# Side-chain replacements in a nanobody against BfrB

The target is the putative bacterioferritin BfrB from Mycobacteriaceae.

Target sequence: MTATDTPKTKFNALLHDQIGHEFTASQQYIAIAAYFDDADLPQLAAHFYKQAVEERNHAMMIVRYLIDRRVSVEIPRWGR

Starting nanobody, numbered sequentially rather than by an antibody scheme: QVQLVETGGGLVQAGGSLRLSCATSGFISSNSLLGWYRQAPGKERELVASIFGYRSPVYADSVKGRFTISRDNAKNTISLEMNSLKPDDTAVYYCNILDFGEGLRGNWGQGTQVTVSS

Co-folded model of the target and the binder:
Amino acid sequence: MTATDTPKTKFNALLHDQIGHEFTASQQYIAIAAYFDDADLPQLAAHFYKQAVEERNHAMMIVRYLIDRRVSVEIPRWGR
Amino acid sequence: QVQLVETGGGLVQAGGSLRLSCATSGFISSNSLLGWYRQAPGKERELVASIFGYRSPVYADSVKGRFTISRDNAKNTISLEMNSLKPDDTAVYYCNILDFGEGLRGNWGQGTQVTVSS
């Protein structure tokens, strides 16, 4: 848990925002993959499903960084 | 409805270069997946290169280092610079834009033929 209102606190807030951006991108790639899958383009679908996993992994790297620095991690909600 | 027109295809010898352009009648947004795809006879359409929003471009392994995708939002165009062309690059090349505006919408152009002779 961070205890300060320093530039470090602002940096951690930006990292939380980036977690949200990475998960959003992951969900968007899933939607793109499903679009191609529904259009009977399974190789394109597979590519974008893989891209979605890569974005999810990027988000998790930031999560692990924050945990290692003992910063409380909040995972942004995705839409319903 | 968005219309897409590909240009710049042609016949070129192996090792040559071509630049493809895709003009669009619609608005390109930061929530658009912009892409070049190709289809050789008897094969499924495959990704060549794409740009999603402000993210770094993504390339198929077979074209990395040889092809460069770019966009010009002011001109509503997407380009594909193709260098060191190989016979295996022979295909009809299509651009496609998927937009997350009101729902996920996509459209294909008519394609442009690229033929690379050995």

All structures and binding effects here come from computation, not measurement.

## Round 1: phenylalanine 52 to alanine

The binder's Phe52, in CDR2, rests against target Gln28, Tyr29 and Ile32. Compared with the starting design, our first incumbent, the alanine variant is predicted to bind more weakly. It cannot be placed reliably, perhaps because a methyl group leaves too much space unfilled. The incumbent stays.

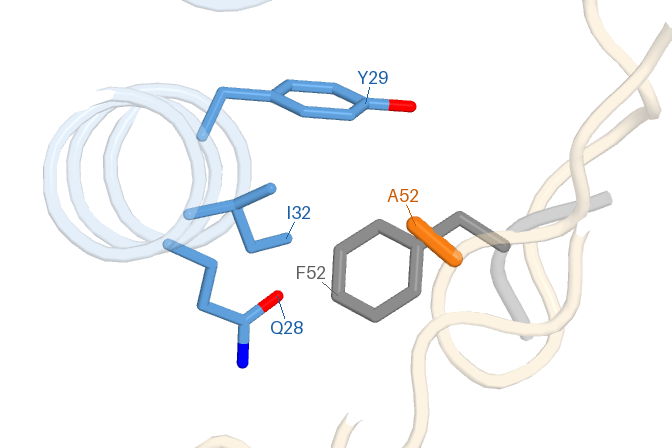
Phenylalanine 52 to alanine near target Gln28, Tyr29 and Ile32, with the old side chain gray, the new one orange and the target blue. Dashes in these pictures mark polar contacts in a single prediction; the discussion ignores those that don't recur across predictions.

## Round 2: leucine 33 to tyrosine, leucine 98 to proline, glycine 106 to asparagine

In the binder's CDR1, Leu33 touches target Ile32 and Phe48. In CDR3, Leu98 meets target Ile32, Tyr35 and Phe36, while Gly106 grazes Tyr35. These replacements greatly weaken predicted binding and are dropped. No dependable pose emerges. Proline may distort CDR3, but this round cannot apportion blame.

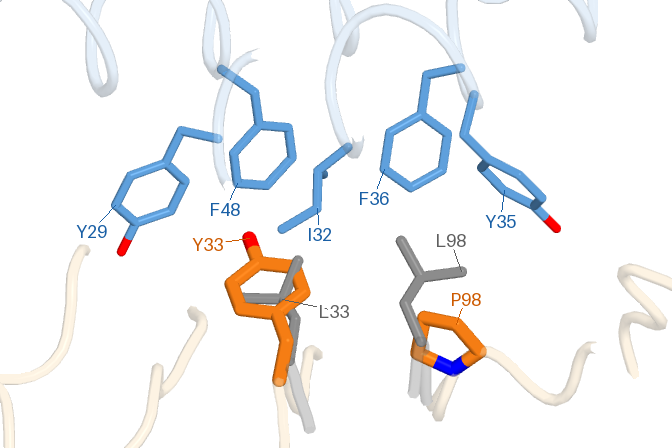
Leucine 33 to tyrosine and leucine 98 to proline, overlaid on the earlier pose near target Ile32, Tyr35, Phe36 and Phe48.

## Round 3: leucine 98 to glutamate, leucine 104 to tyrosine

Binder Leu104, also in CDR3, lies against target Ala31 and Tyr35, beside the patch Leu98 covers. According to the model, changing both likely diminishes binding, so the incumbent stands. The pose is uncertain. Burying glutamate's charge among hydrophobic groups could be costly, though tyrosine's bulk may also matter.

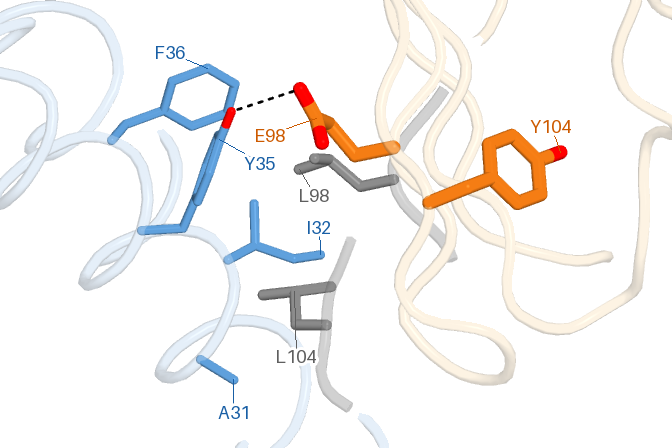
Leucine 98 to glutamate and leucine 104 to tyrosine near target Ala31, Ile32, Tyr35 and Phe36.

## Round 4: phenylalanine 52 to leucine

This replacement returns to the ring touching target Gln28, Tyr29 and Ile32. Given leucine here, the binder is predicted to bind better, and this variant becomes the incumbent. Leu52 keeps Gln28 and Tyr29 and trades Ile32 for Ala25. Binder Val58 gains target Gln51, while binder Phe100 loses target Ala31. Leucine plausibly fits the helix more snugly than a ring, while supplying bulk that alanine lacks.

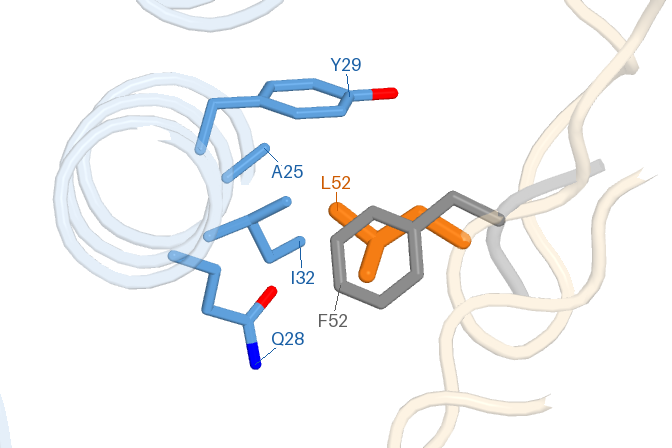
Phenylalanine 52 to leucine near target Ala25, Gln28, Tyr29 and Ile32.

## Round 5: leucine 33 to phenylalanine, leucine 104 to tryptophan

Binder Leu33 touches target Ile32 and Phe48, and binder Leu104 now touches Ala31, Ile32 and Tyr35. Variant and incumbent are predicted to bind about equally, so the incumbent stays.

Phe33 keeps both partners, but Trp104 finds no lasting contact. Binder Asn96 gains a hydrogen bond to target Tyr35, and binder Arg105 and Trp108 add packing. Meanwhile, binder Glu44 loses a hydrogen bond to the target backbone, and Val58 and Leu98 lose some packing. Gains and losses may cancel.

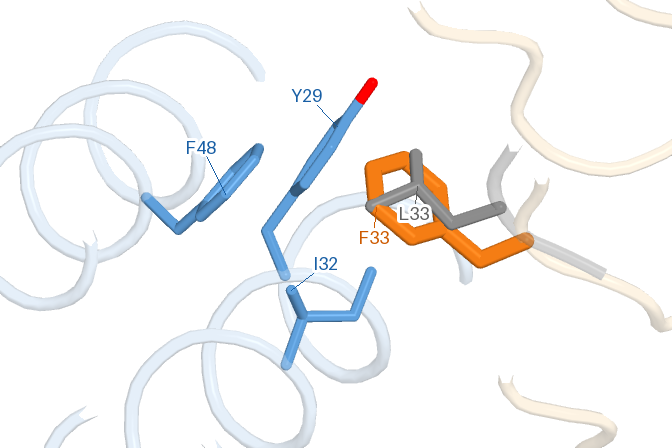
Leucine 33 to phenylalanine near target Tyr29, Ile32 and Phe48.

## Round 6: leucine 52 to threonine

Binder Leu52 covers target Ala25, Gln28 and Tyr29. Threonine here sharply weakens predicted binding and is discarded. The model cannot settle on a pose. Shorter and more polar, threonine probably fails to fill the space leucine occupies.

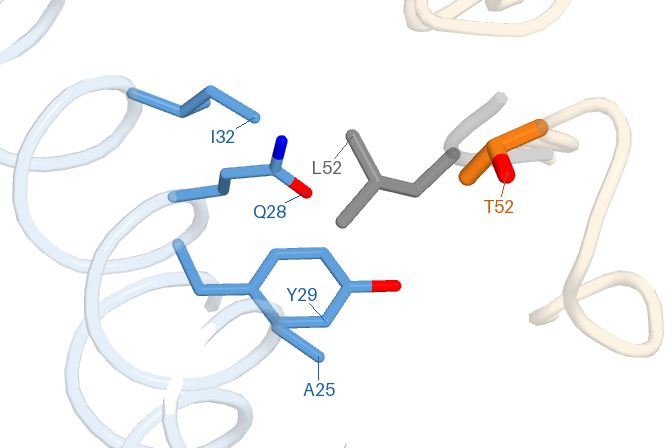
Leucine 52 to threonine near target Ala25, Gln28, Tyr29 and Ile32.

## Round 7: leucine 33 to histidine, valine 58 to isoleucine

Binder Leu33 sits against target Ile32 and Phe48, and Val58, in CDR2, touches target Gln51. The model suggests this pair enhances binding, and it becomes the incumbent. His33 keeps both contacts, while Ile58 adds target Tyr29. Isoleucine's extra carbon may extend the packing, and histidine's ring may suit Phe48, but neither replacement is tested alone.

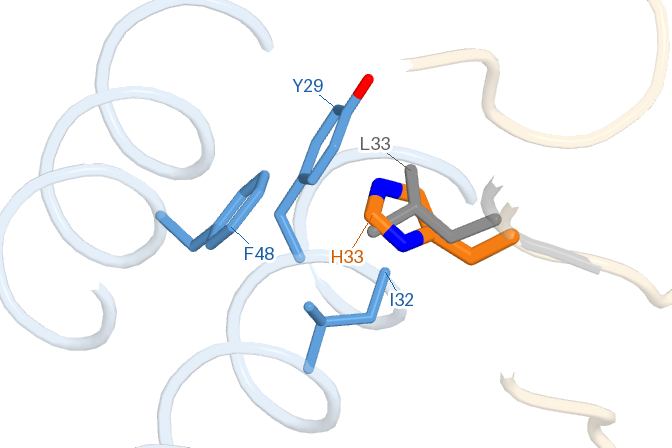
Leucine 33 to histidine near target Tyr29, Ile32 and Phe48.

## Round 8: arginine 55 to glycine, glycine 106 to alanine

In the incumbent, Arg55 of CDR2 forms salt bridges with target Glu22 and Glu55 and leans on Ala25. Binder Gly106 only brushes target Tyr35. With these replacements, the binder is expected to bind far worse, and neither is kept. Ala106 gains packing and a backbone hydrogen bond with Tyr35, but Gly55 holds nothing steadily. The lost charge pairing probably outweighs that gain.

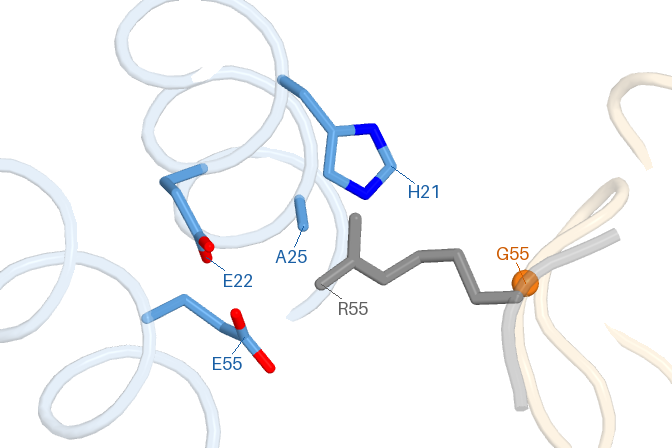
Arginine 55 to glycine near target His21, Glu22, Ala25 and Glu55.

## Round 9: leucine 98 to asparagine

Binder Leu98 nestles among target Ile32, Tyr35 and Phe36. Against the incumbent, the asparagine variant is predicted to bind much more weakly and is set aside. Asn98 merely skims Tyr35. The two side chains are similar in size, which suggests that hydrophobic character is what matters here.

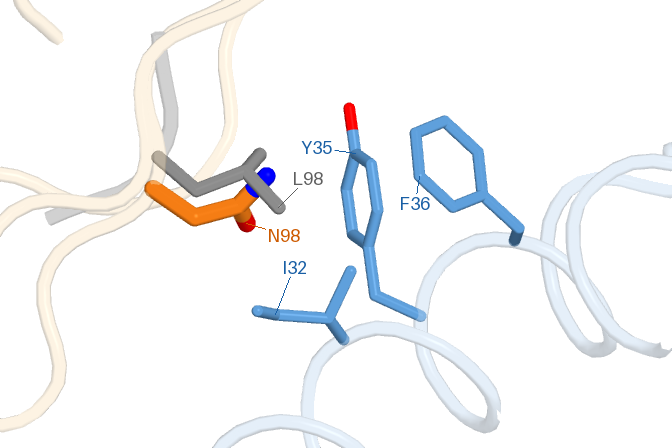
Leucine 98 to asparagine near target Ile32, Tyr35 and Phe36.

## Round 10: leucine 98 to proline

The same binder leucine, against target Ile32, Tyr35 and Phe36, now changes to proline alone. This greatly weakens predicted binding, and the incumbent remains. No reliable placement results. Although nonpolar, proline has little reach and constrains the backbone, so it could by itself account for round 2.

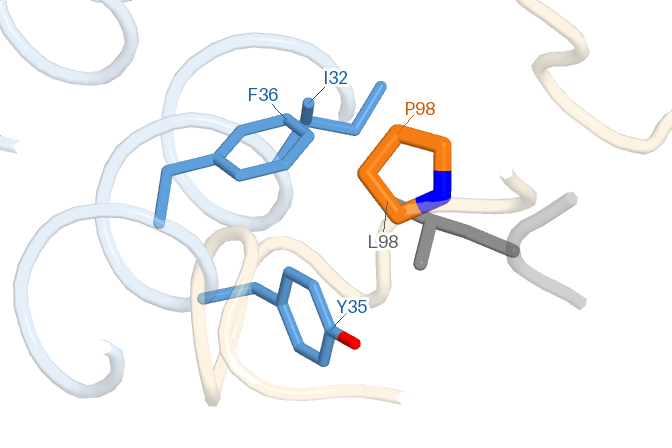
Leucine 98 to proline, overlaid on the earlier pose near target Ile32, Tyr35 and Phe36.

## Round 11: leucine 52 to tryptophan, isoleucine 58 to leucine, asparagine 96 to tyrosine

Binder Leu52 contacts target Ala25, Gln28 and Tyr29, and Ile58 contacts Tyr29 and Gln51. Asn96, in CDR3, lightly touches target Tyr35 and Phe36. By the model's account, this trio likely diminishes binding severely, and it is dropped. The large new rings may crowd the interface, but without a trustworthy pose the cause stays open.

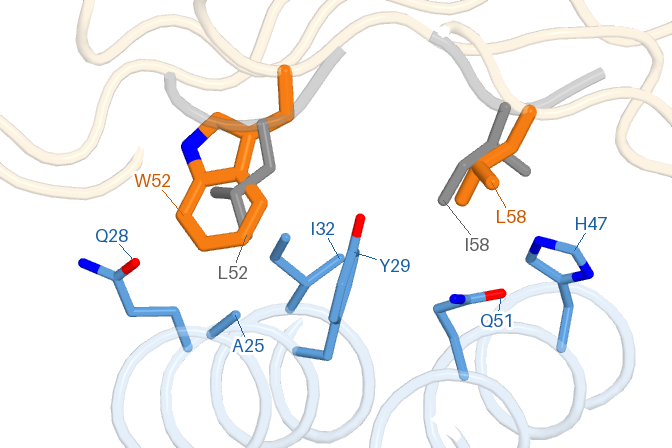
Leucine 52 to tryptophan and isoleucine 58 to leucine near target Ala25, Gln28, Tyr29, Ile32, His47 and Gln51.

## Round 12: arginine 55 to glutamine, leucine 98 to tyrosine, phenylalanine 100 to tyrosine

Binder Arg55 pairs with target Glu22 and Glu55, Leu98 covers the patch around target Tyr35, and Phe100, in CDR3, meets target Gln28 and Ile32. So altered, the binder is predicted to bind far worse, and the incumbent stays. The variant's position is unresolved. Glutamine cannot form salt bridges, and the tyrosines bring hydroxyls to largely nonpolar contacts, so any of the three could contribute.

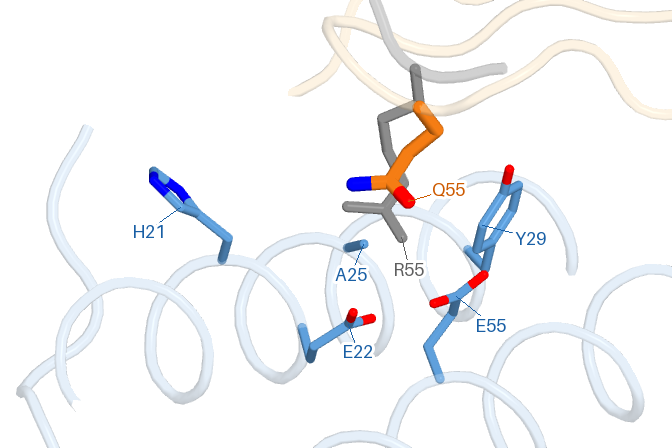
Arginine 55 to glutamine near target His21, Glu22, Ala25, Tyr29 and Glu55.

## Round 13: serine 32 to alanine, aspartate 99 to glutamate, leucine 104 to alanine

Binder Ser32 in CDR1 and Asp99 in CDR3 have no stable target contact, while Leu104 touches target Ala31 and Tyr35. The variant is predicted to bind more tightly than the incumbent and takes its place. Binder Ala32 and Glu99 still make no steady contact, and Ala104 keeps only target Ala31. The contacts do not explain the gain, though the loops may settle more comfortably.

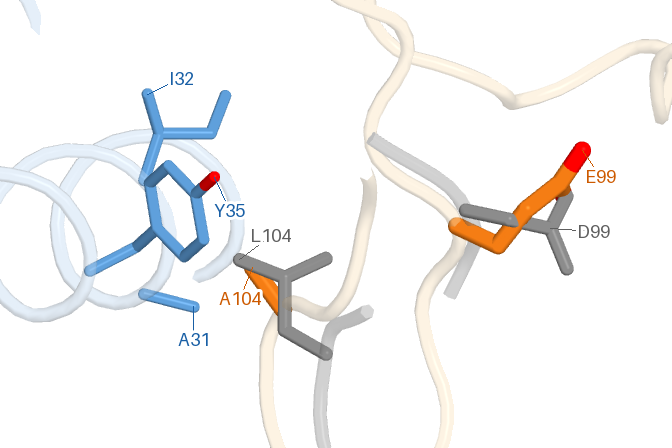
Leucine 104 to alanine and aspartate 99 to glutamate near target Ala31, Ile32 and Tyr35.

## Round 14: asparagine 31 to histidine, alanine 104 to tryptophan

Binder Asn31, in CDR1, grazes target Gln28, and Ala104 touches target Ala31. These replacements weaken predicted binding and are not kept. His31 makes no lasting contact. Trp104 reaches target Gln28, Ala31 and Ile32, but binder Phe100 loses the Ala31 contact it had regained. The two rings may compete for one surface, although histidine could share the blame.

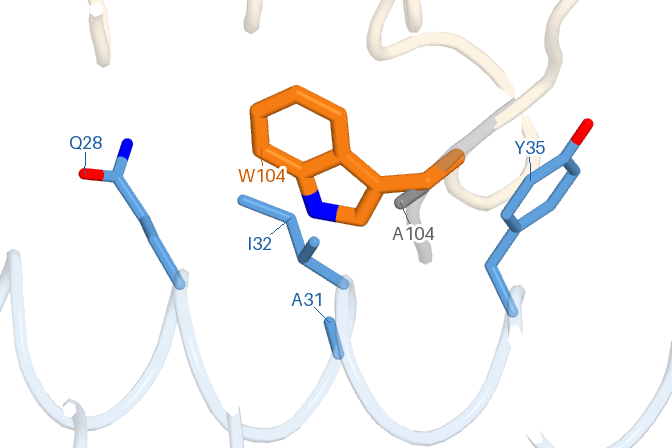
Alanine 104 to tryptophan near target Gln28, Ala31, Ile32 and Tyr35.

## Round 15: leucine 52 to serine, isoleucine 58 to alanine

Together, binder Leu52 and Ile58 cover target Ala25, Gln28, Tyr29 and Gln51. The model indicates that shrinking both likely diminishes binding greatly, so the incumbent holds. Ser52 just brushes Tyr29, Ala58 has no steady partner, and binder Arg55 slips off Ala25. CDR2 seems to need hydrophobic bulk around Tyr29.

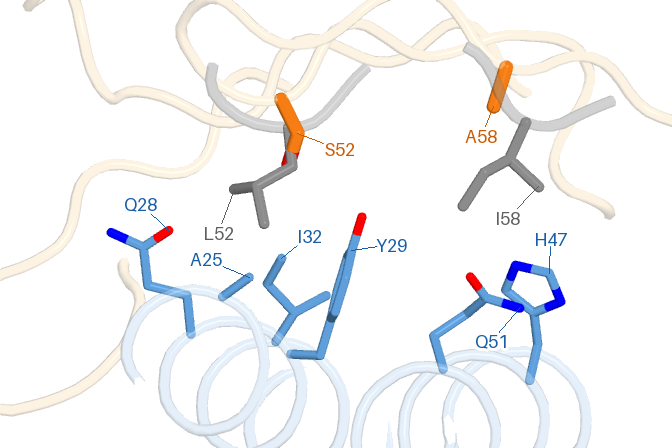
Leucine 52 to serine and isoleucine 58 to alanine near target Ala25, Gln28, Tyr29, Ile32, His47 and Gln51.

## Round 16: histidine 33 to leucine, arginine 55 to glycine

Binder His33 touches target Ile32 and Phe48, while Arg55 engages target Glu22, Glu55 and Ala25. Given this pair, the binder is expected to bind far worse, and both are discarded. Leu33 keeps histidine's partners, but Gly55 loses arginine's, and binder Phe100 leaves target Ala31. Binder Glu44 gains packing on target Leu41 and Pro42 and a hydrogen bond to the Gln43 backbone. As in round 8, the missing salt bridges are the likeliest cause.

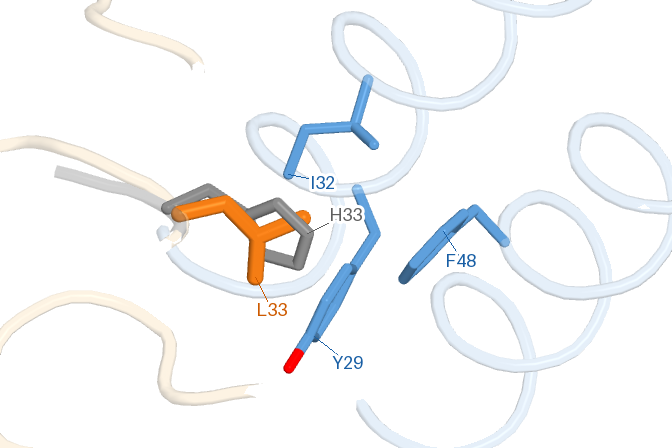
Histidine 33 to leucine near target Tyr29, Ile32 and Phe48.

## Round 17: tyrosine 54 to glutamate

Binder Tyr54, in CDR2, has no consistent target contact. Variant and incumbent are predicted to bind about the same, and the incumbent is retained. Glu54 also stays clear of the target, which probably explains why the new charge matters little.

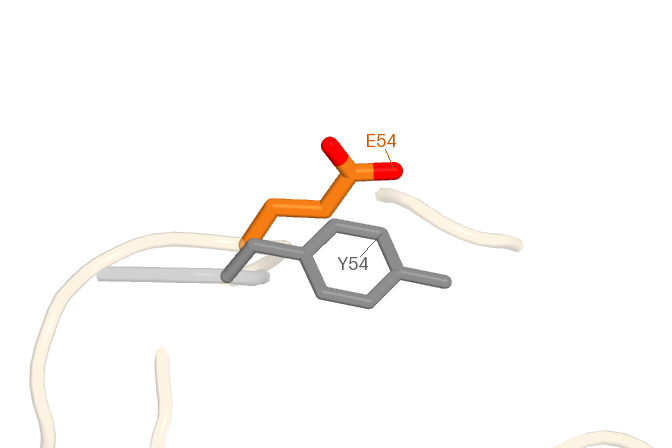
Tyrosine 54 to glutamate, with no target residue close enough to draw.

## What this target wants from a binder

The best design comes from round 13 and carries the replacements Ala32, His33, Leu52, Ile58, Glu99 and Ala104. It is predicted to bind far better than the start, with moderate confidence in its interface.

Final sequence: QVQLVETGGGLVQAGGSLRLSCATSGFISSNAHLGWYRQAPGKERELVASILGYRSPIYADSVKGRFTISRDNAKNTISLEMNSLKPDDTAVYYCNILEFGEGARGNWGQGTQVTVSS

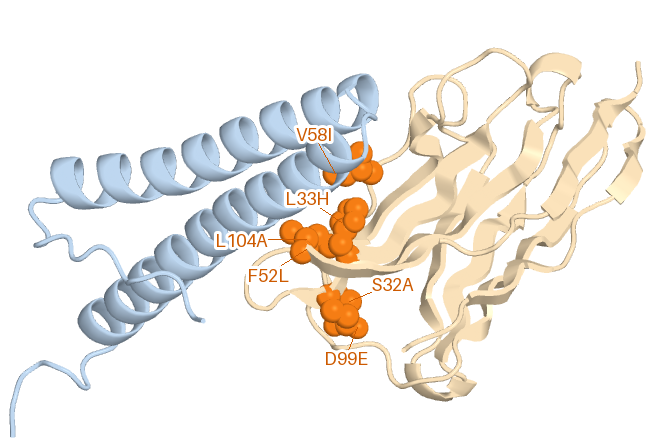
The final complex, with the target pale blue, the binder pale orange and side chains that differ from the start as orange spheres.

The predictions favor hydrophobic coverage of the target's helical face. Binder position 98 suits leucine against target Ile32, Tyr35 and Phe36, with binder Phe100 alongside. Position 52 prefers leucine against target Ala25, Gln28 and Tyr29. Isoleucine at 58, histidine at 33 and alanine at 104 also fit, though each arrives with other replacements. Framework residues Tyr37, Leu47 and Trp108, never varied, extend the coverage over target Phe36, Leu44, His47 and Phe48.

The predictions also favor a positive charge at binder position 55, facing target Glu22 and Glu55, since every variant lacking that arginine fares far worse. They argue against small or polar side chains at 52 and polar residues or proline at 98, and show no benefit in variants with larger rings at 104.